Engineer: The target is a peptidase inhibitor of family I36 from Actinomycetes: MPSITRLASRATVLATAFGAAVALASGPASASTSMKGWSPQCDWGKACIRLASDAGRWWNLNSCGYNPINDRYSWAKAHGNAFTVTYVNGTWDRVEAWTERPLDGNNTVIKVDVHC

The starting nanobody, numbered sequentially along its chain, is: EVQLVESGGGLVEAGGSLRLSCVASGLTFSNYNMAWFRQVPGQEREFVSHITAVGGSTYYADSVKGRFTISRDNAKNAMYLQMNELKPDDTAVYYCAAELSEYLSIGSYDPYEFWGQGTQVTVSS

In silico complex, binder last:
């Protein structure tokens, strides 16, 4: 199935090194200096969601607050910042700091809010 | 008490346009991200569009991108959805929803806490 994620991936790669989250966030750094969006792993310090169609692909979030997403994900892993995954039908899953959990891989994710 | 009230729905021919409105009361509107969802009876509700409180950034479901435009007017406590090039597949009940901006919510964040009662949009072929 062609993935809507391809459009988001292109935009994300160019923008990630120096996000605005640094200006407002004084807590644990969800704004790592890593420029990776896609990775074979969840990098240290990142809020991460694992692609439902390819378990070898993790999206590593680089920004506090609102992150638009448009694809299906099956797993989530948090470091120092909790985050909330919101699905296309308006339901959501909470991922607590320093935990990991399954996501609803049959429900498209429309955003992730990283709590800094 | 928070209330979100949709209006502007109706019957329109394919290719036509409608403008939906959502007027909010009982909340500080400028602090809320706003969204439109729609639902066809017997199907799951689906996301249509979202506009952030901070920055006014907009996001659209692929099925409506390029045809629908979300906007907000904080002075009027209102959000709008301009729907152009309507198709029969756009037939649904349209709901507005509100959530406190993630910028203002720390630790406990419940997406789309408030919902309107919906307005029917019917697109005839």

Analyst: All structures and substitution effects here are inferred from computational predictions, not measured.

Engineer: In the binder's CDR3, E102 touches target G65 and lies near the like-charged D113. What is the expected affinity change for E102N?

Analyst: A large decrease, with no reliable binding pose. Removing a charge near target D113 looks helpful, so the contacts don't explain this.

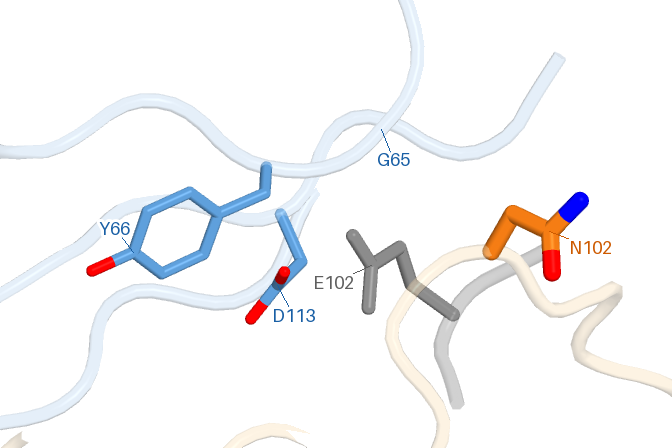
E102N, with the old side chain gray, the new one orange, and target G65, Y66 and D113 blue. Here and below, any dashes link polar atoms that lie close in one sampled model; the text follows the consensus of the predictions, so the two can differ.

Engineer: CDR3's Y109 rests against target D113 and H115, hydrogen-bonding to D113 and, through its backbone, to R94. True or false: Y109F is predicted to bind less tightly than the running best.

Analyst: False; it is predicted to bind more tightly and is carried forward. F109 loses the bond to D113, keeps the other contacts and adds target T84, while framework E44 gains a hydrogen bond to target N89. The ring seems to matter more than its hydroxyl.

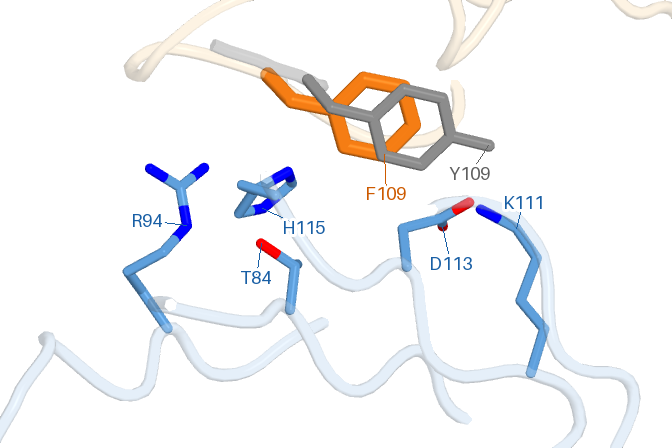
Y109F among target T84, R94, D113 and H115.

Engineer: Next door, binder D110 forms a salt bridge with target R94. Claim: D110Y is a better predicted binder than the running best. Agree or disagree?

Analyst: Disagree; it's about equal, so D110 stays. The tyrosine lies against target W92, and that aromatic contact may offset the lost salt bridge.

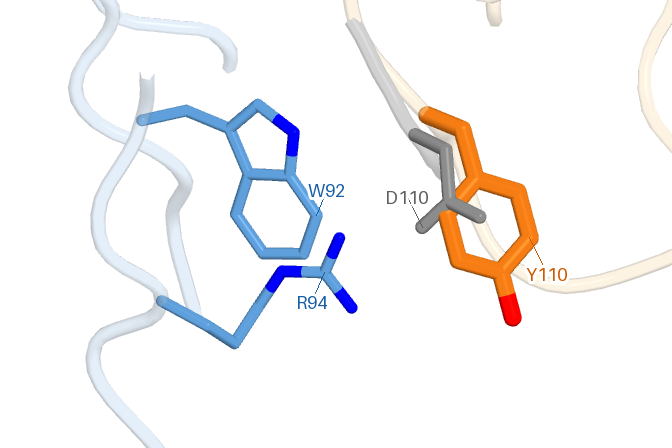
D110Y beside target W92 and R94.

Engineer: CDR2's Y59 touches target P68. In CDR3, P111 meets target T84, T86 and W92, and Y112 meets target T86 and K111. Is it correct that Y59W with P111V and Y112M outperforms the running best in predicted binding?

Analyst: Incorrect; it underperforms badly, and its placement is uncertain. Reshaping these ring side chains may spoil the fit, but no single substitution can be blamed.

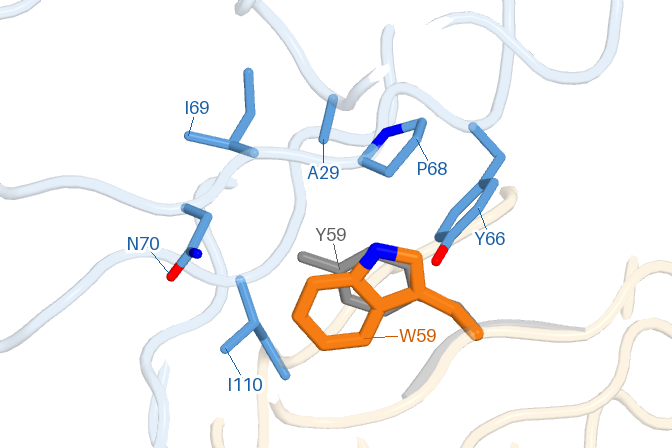
Y59W on the earlier pose, near target Y66, P68 and I110.

Engineer: Binder F109 contacts target T84, R94, D113 and H115, D110 pairs with R94, and Y112 touches T86 and K111. How should affinity change with F109Y, D110S and Y112G?

Analyst: It is predicted to fall sharply, leaving no dependable pose. Serine gives up the salt bridge and glycine removes a whole side chain while loosening the loop, so either could contribute.

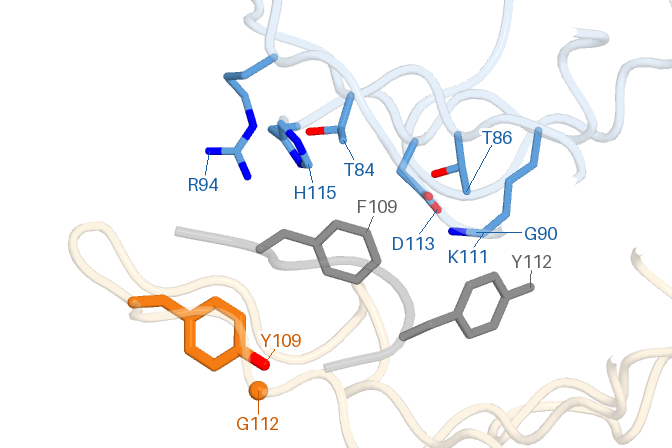
F109Y and Y112G on the earlier pose, near target T84, T86, K111 and D113.

Engineer: CDR3's E99 forms a salt bridge with target K111 but also sits near the acidic D113. True or false: E99L weakens predicted binding relative to the running best.

Analyst: True, and greatly; no clear complex emerges. Pairing with the lysine probably outweighs any repulsion from the aspartate.

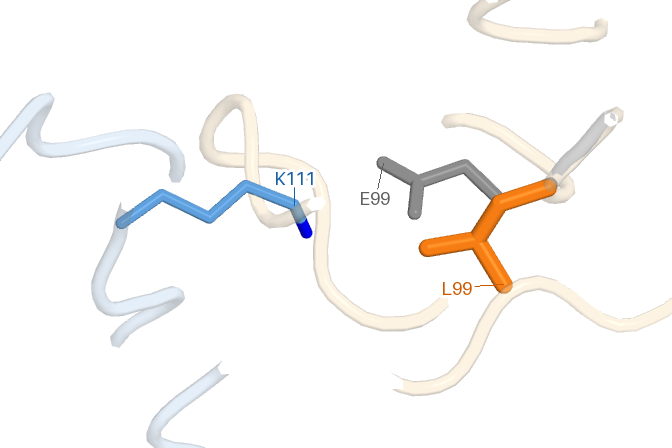
E99L on the earlier pose, beside target K111.

Engineer: Binder Y59 leans on target P68, while CDR3's Y103 has no lasting target contact. Claim: Y59M with Y103D beats the running best in predicted binding. Agree?

Analyst: Disagree; it does far worse and cannot be placed with confidence. Losing a ring against the proline might hurt, as might a change within CDR3, but this variant doesn't separate them.

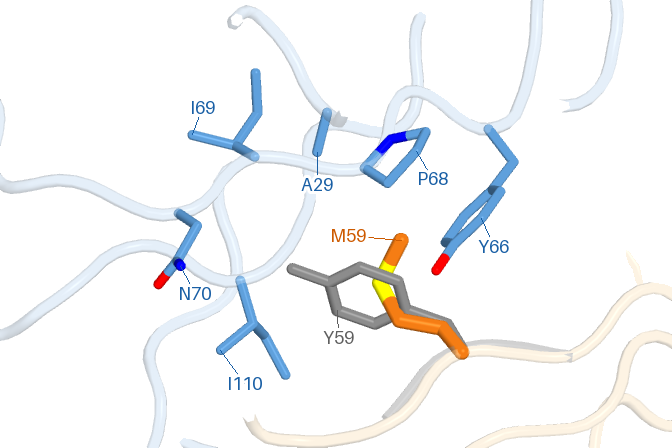
Y59M on the earlier pose, near target Y66, P68 and I110.

Engineer: Binder P111 nestles against target T84, T86 and W92. Is it correct that P111S alone is predicted to outperform the running best?

Analyst: Incorrect; it falls far short, without a settled pose. Proline stiffens a loop and offers a nonpolar ring to tryptophan, and a small polar serine likely does neither job.

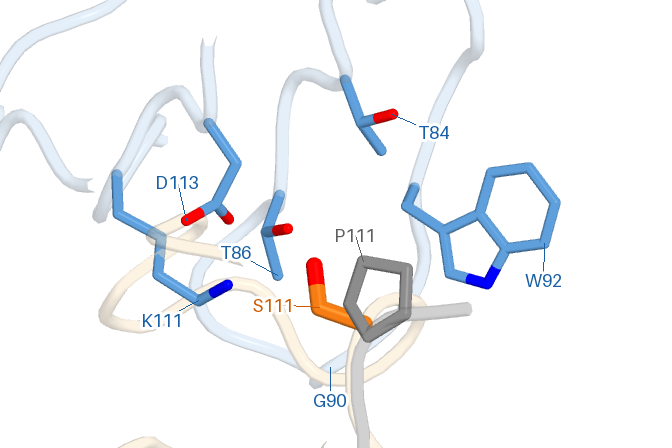
P111S on the earlier pose, facing target T84, T86 and W92.

Engineer: In CDR3, S108 grazes target R94, F109 lies against T84, D113 and H115, and Y112 against T86 and K111. What affinity change is expected from S108V, F109D and Y112L?

Analyst: A steep decrease, with the binding geometry unresolved. Both aromatic rings go and a negative charge arrives near target D113, all plausible contributors.

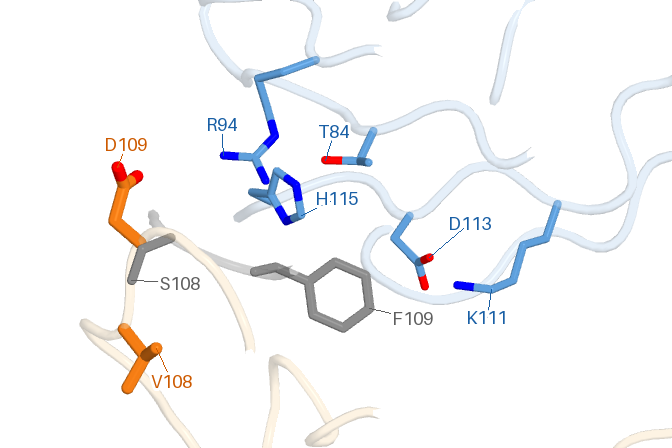
F109D and S108V on the earlier pose, near target T84, R94, D113 and H115.

Engineer: Binder E102 now touches target G65 and Y66, F109 covers T84, D113 and H115, and D110 pairs with R94. True or false: E102H, F109N and D110W together give weaker modelled binding than the running best.

Analyst: True, much weaker, and no new contacts can be trusted. Losing the binder's ring at 109 may be part of it, though the effects are entangled.

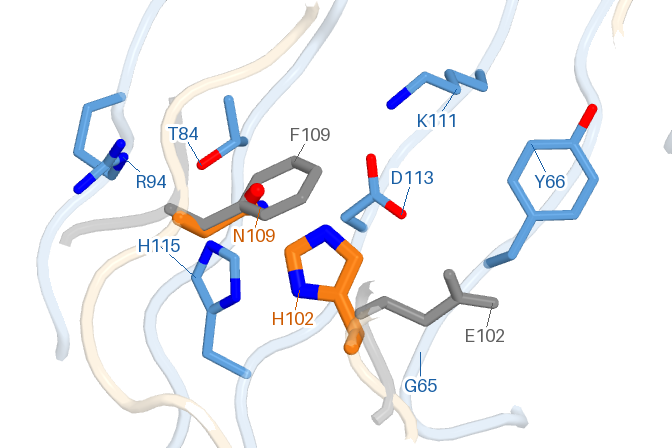
E102H and F109N on the earlier pose, near target G65, Y66, D113 and H115.

Engineer: CDR2's G55 makes no persistent target contact. Binder E102 sits by target G65, Y66 and D113, and D110 bridges to R94. Claim: G55D, E102L and D110Y make a better predicted binder. Agree or disagree?

Analyst: Agree, and this variant becomes the running best. L102 settles against target D113 and H115, while binder F109 lets go of H115. Y110 meets target W92, and D55 has no steady partner. Since D110Y alone is about neutral, leucine replacing repulsion with packing is an attractive explanation, but it isn't isolated.

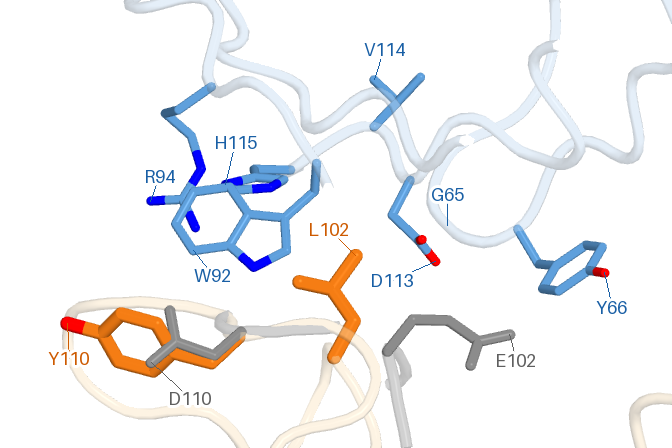
E102L and D110Y with target W92, R94, D113 and H115.

Engineer: Binder Y59 now touches target Y66 and P68, F109 contacts D113 and R94, and Y110 rests on W92. Is it correct that Y59R, F109V and Y110D together outperform the running best in predicted binding?

Analyst: Incorrect; the variant underperforms severely and finds no convincing pose. Removing aromatic surface at all three positions probably costs too much packing.

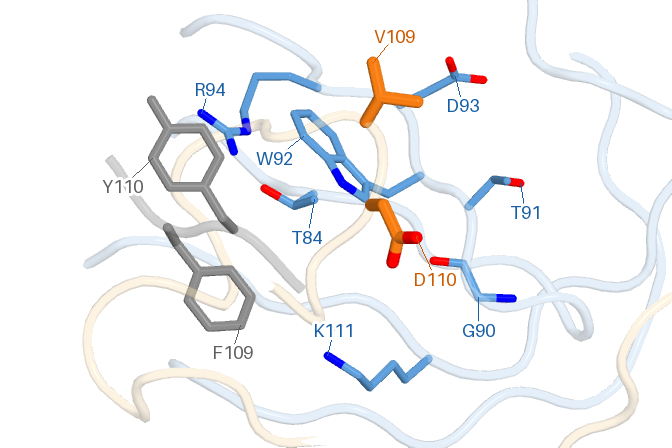
F109V and Y110D on the earlier pose, near target T84, W92 and R94.

Engineer: Binder Y59 lies on target Y66 and P68, and Y103 still lacks a steady target partner. What is the expected affinity change for Y59M with Y103D on this running best?

Analyst: An increase, and both are kept. The pose shifts, and M59 reaches target I110 as well as Y66 and P68. In CDR2, H50 gains target K111 and T52 gains Y66, while D103 makes no stable contact. Flexible methionine may suit this nonpolar patch, though neither substitution earns sole credit. The same pair fares far worse without G55D, E102L and D110Y, so its effect depends on the background.

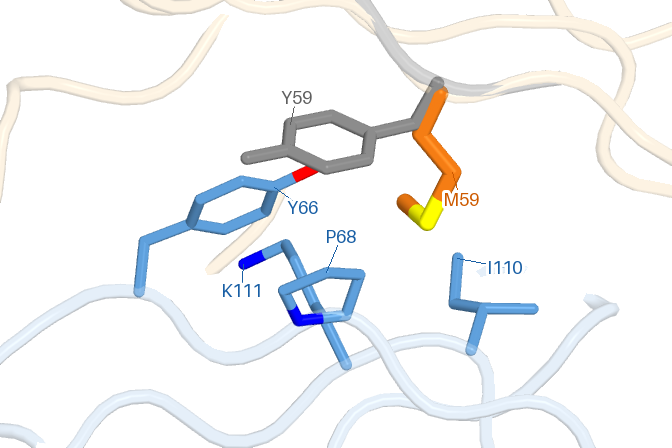
Y59M with the old binder laid onto the new pose, near target Y66, P68, I110 and K111.

Engineer: Binder H50 touches target Y66 and K111, and P111 still meets T84, T86 and W92. True or false: H50Q with P111F is predicted to bind less tightly than the running best.

Analyst: True, by a wide margin, with no well-defined pose. Phenylalanine may be too bulky for the proline's place, although losing the histidine could also matter.

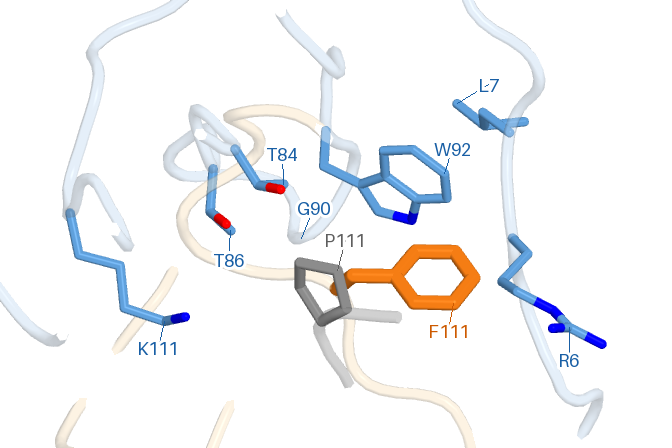
P111F on the earlier pose, facing target T84, T86 and W92.

Engineer: In CDR3, Y110 touches target W92, Y112 touches T86 and K111, and F114 has no consistent target contact. Claim: Y110W, Y112R and F114Y improve predicted binding over the running best. Agree?

Analyst: Disagree; it gets far worse, and the arrangement is uncertain. Arginine would put a positive charge beside target K111, which is one possible cause.

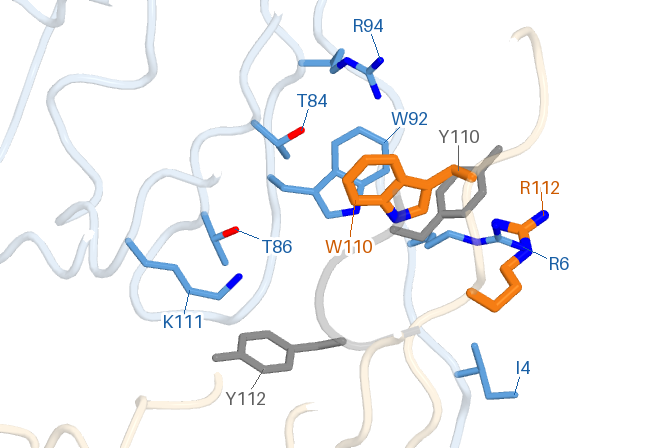
Y112R and Y110W on the earlier pose, near target T86, W92 and K111.

Engineer: Binder L102 sits against target D113 and H115. Is it correct that L102H is expected to outperform the running best?

Analyst: Incorrect; it lags far behind, with no credible pose. Histidine may not reproduce leucine's nonpolar packing. Polarity can't be the whole story, since glutamate is tolerated here in earlier designs.

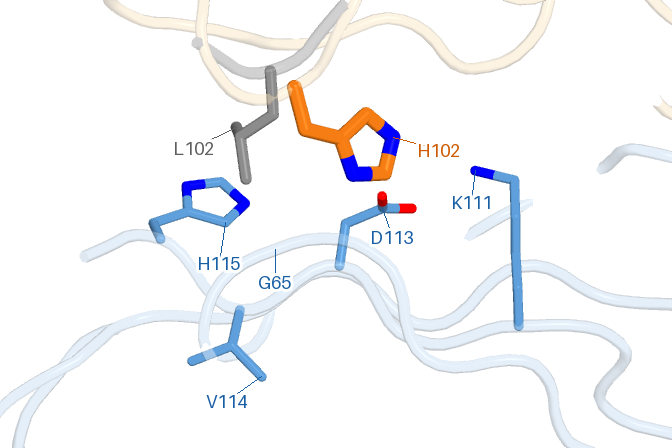
L102H on the earlier pose, near target G65, D113 and H115.

Engineer: Binder F109 touches target T84 and D113, Y110 touches W92, and Y112 touches T86 and K111. What affinity change is expected from F109Y, Y110E and Y112V?

Analyst: A large decrease, and the binder has no secure placement. Tyrosine at 109 and an acid at 110 both occur in the starting design, which casts suspicion on Y112V without proving it responsible.

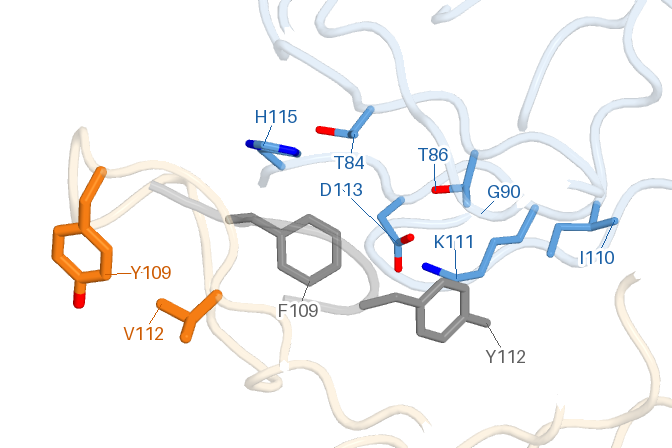
F109Y and Y112V on the earlier pose, near target T84, T86, K111 and D113.

Engineer: Which design is best overall?

Analyst: The one carrying G55D, Y59M, E102L, Y103D, Y109F and D110Y. It is predicted to bind far better than the start, with moderate confidence in its interface: EVQLVESGGGLVEAGGSLRLSCVASGLTFSNYNMAWFRQVPGQEREFVSHITAVDGSTMYADSVKGRFTISRDNAKNAMYLQMNELKPDDTAVYYCAAELSLDLSIGSFYPYEFWGQGTQVTVSS

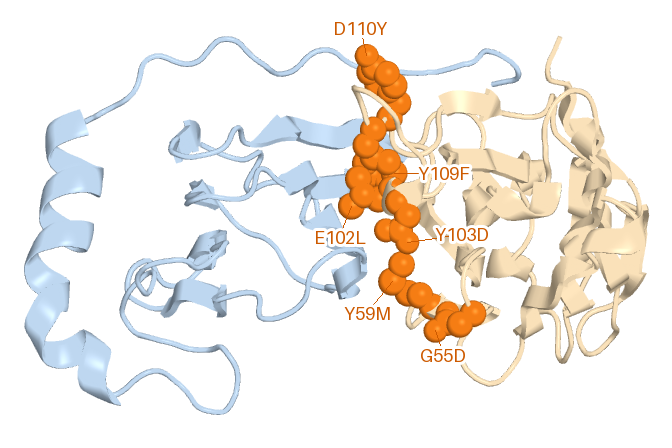
The final complex, with the target pale blue, the binder pale orange and the substituted side chains as orange spheres.

Engineer: What does this target want from a binder?

Analyst: The predictions favor a CDR3 that lays rings and nonpolar side chains across the target's strands, with an acid for target K111. Single substitutions support binder E99 for that salt bridge, P111 against target T84, T86 and W92, F109 against T84 and D113, and leucine over histidine at 102, against D113 and H115. Binder Y112 also looks worth keeping, though it only ever changes alongside other positions. Position 110 can take aspartate for target R94 or tyrosine for W92.

Outside CDR3, binder H50, T52 and M59 gather around target Y66, with methionine favored only alongside Y103D in the later background. The unchanged framework contributes too: F47 bonds backbone to backbone with target V88, F37 and E44 meet target N89, and D62 bonds to target N70.

The predictions argue against swapping binder E99 for leucine, replacing P111, putting asparagine or histidine at 102, or stripping several aromatic rings from the interface at once.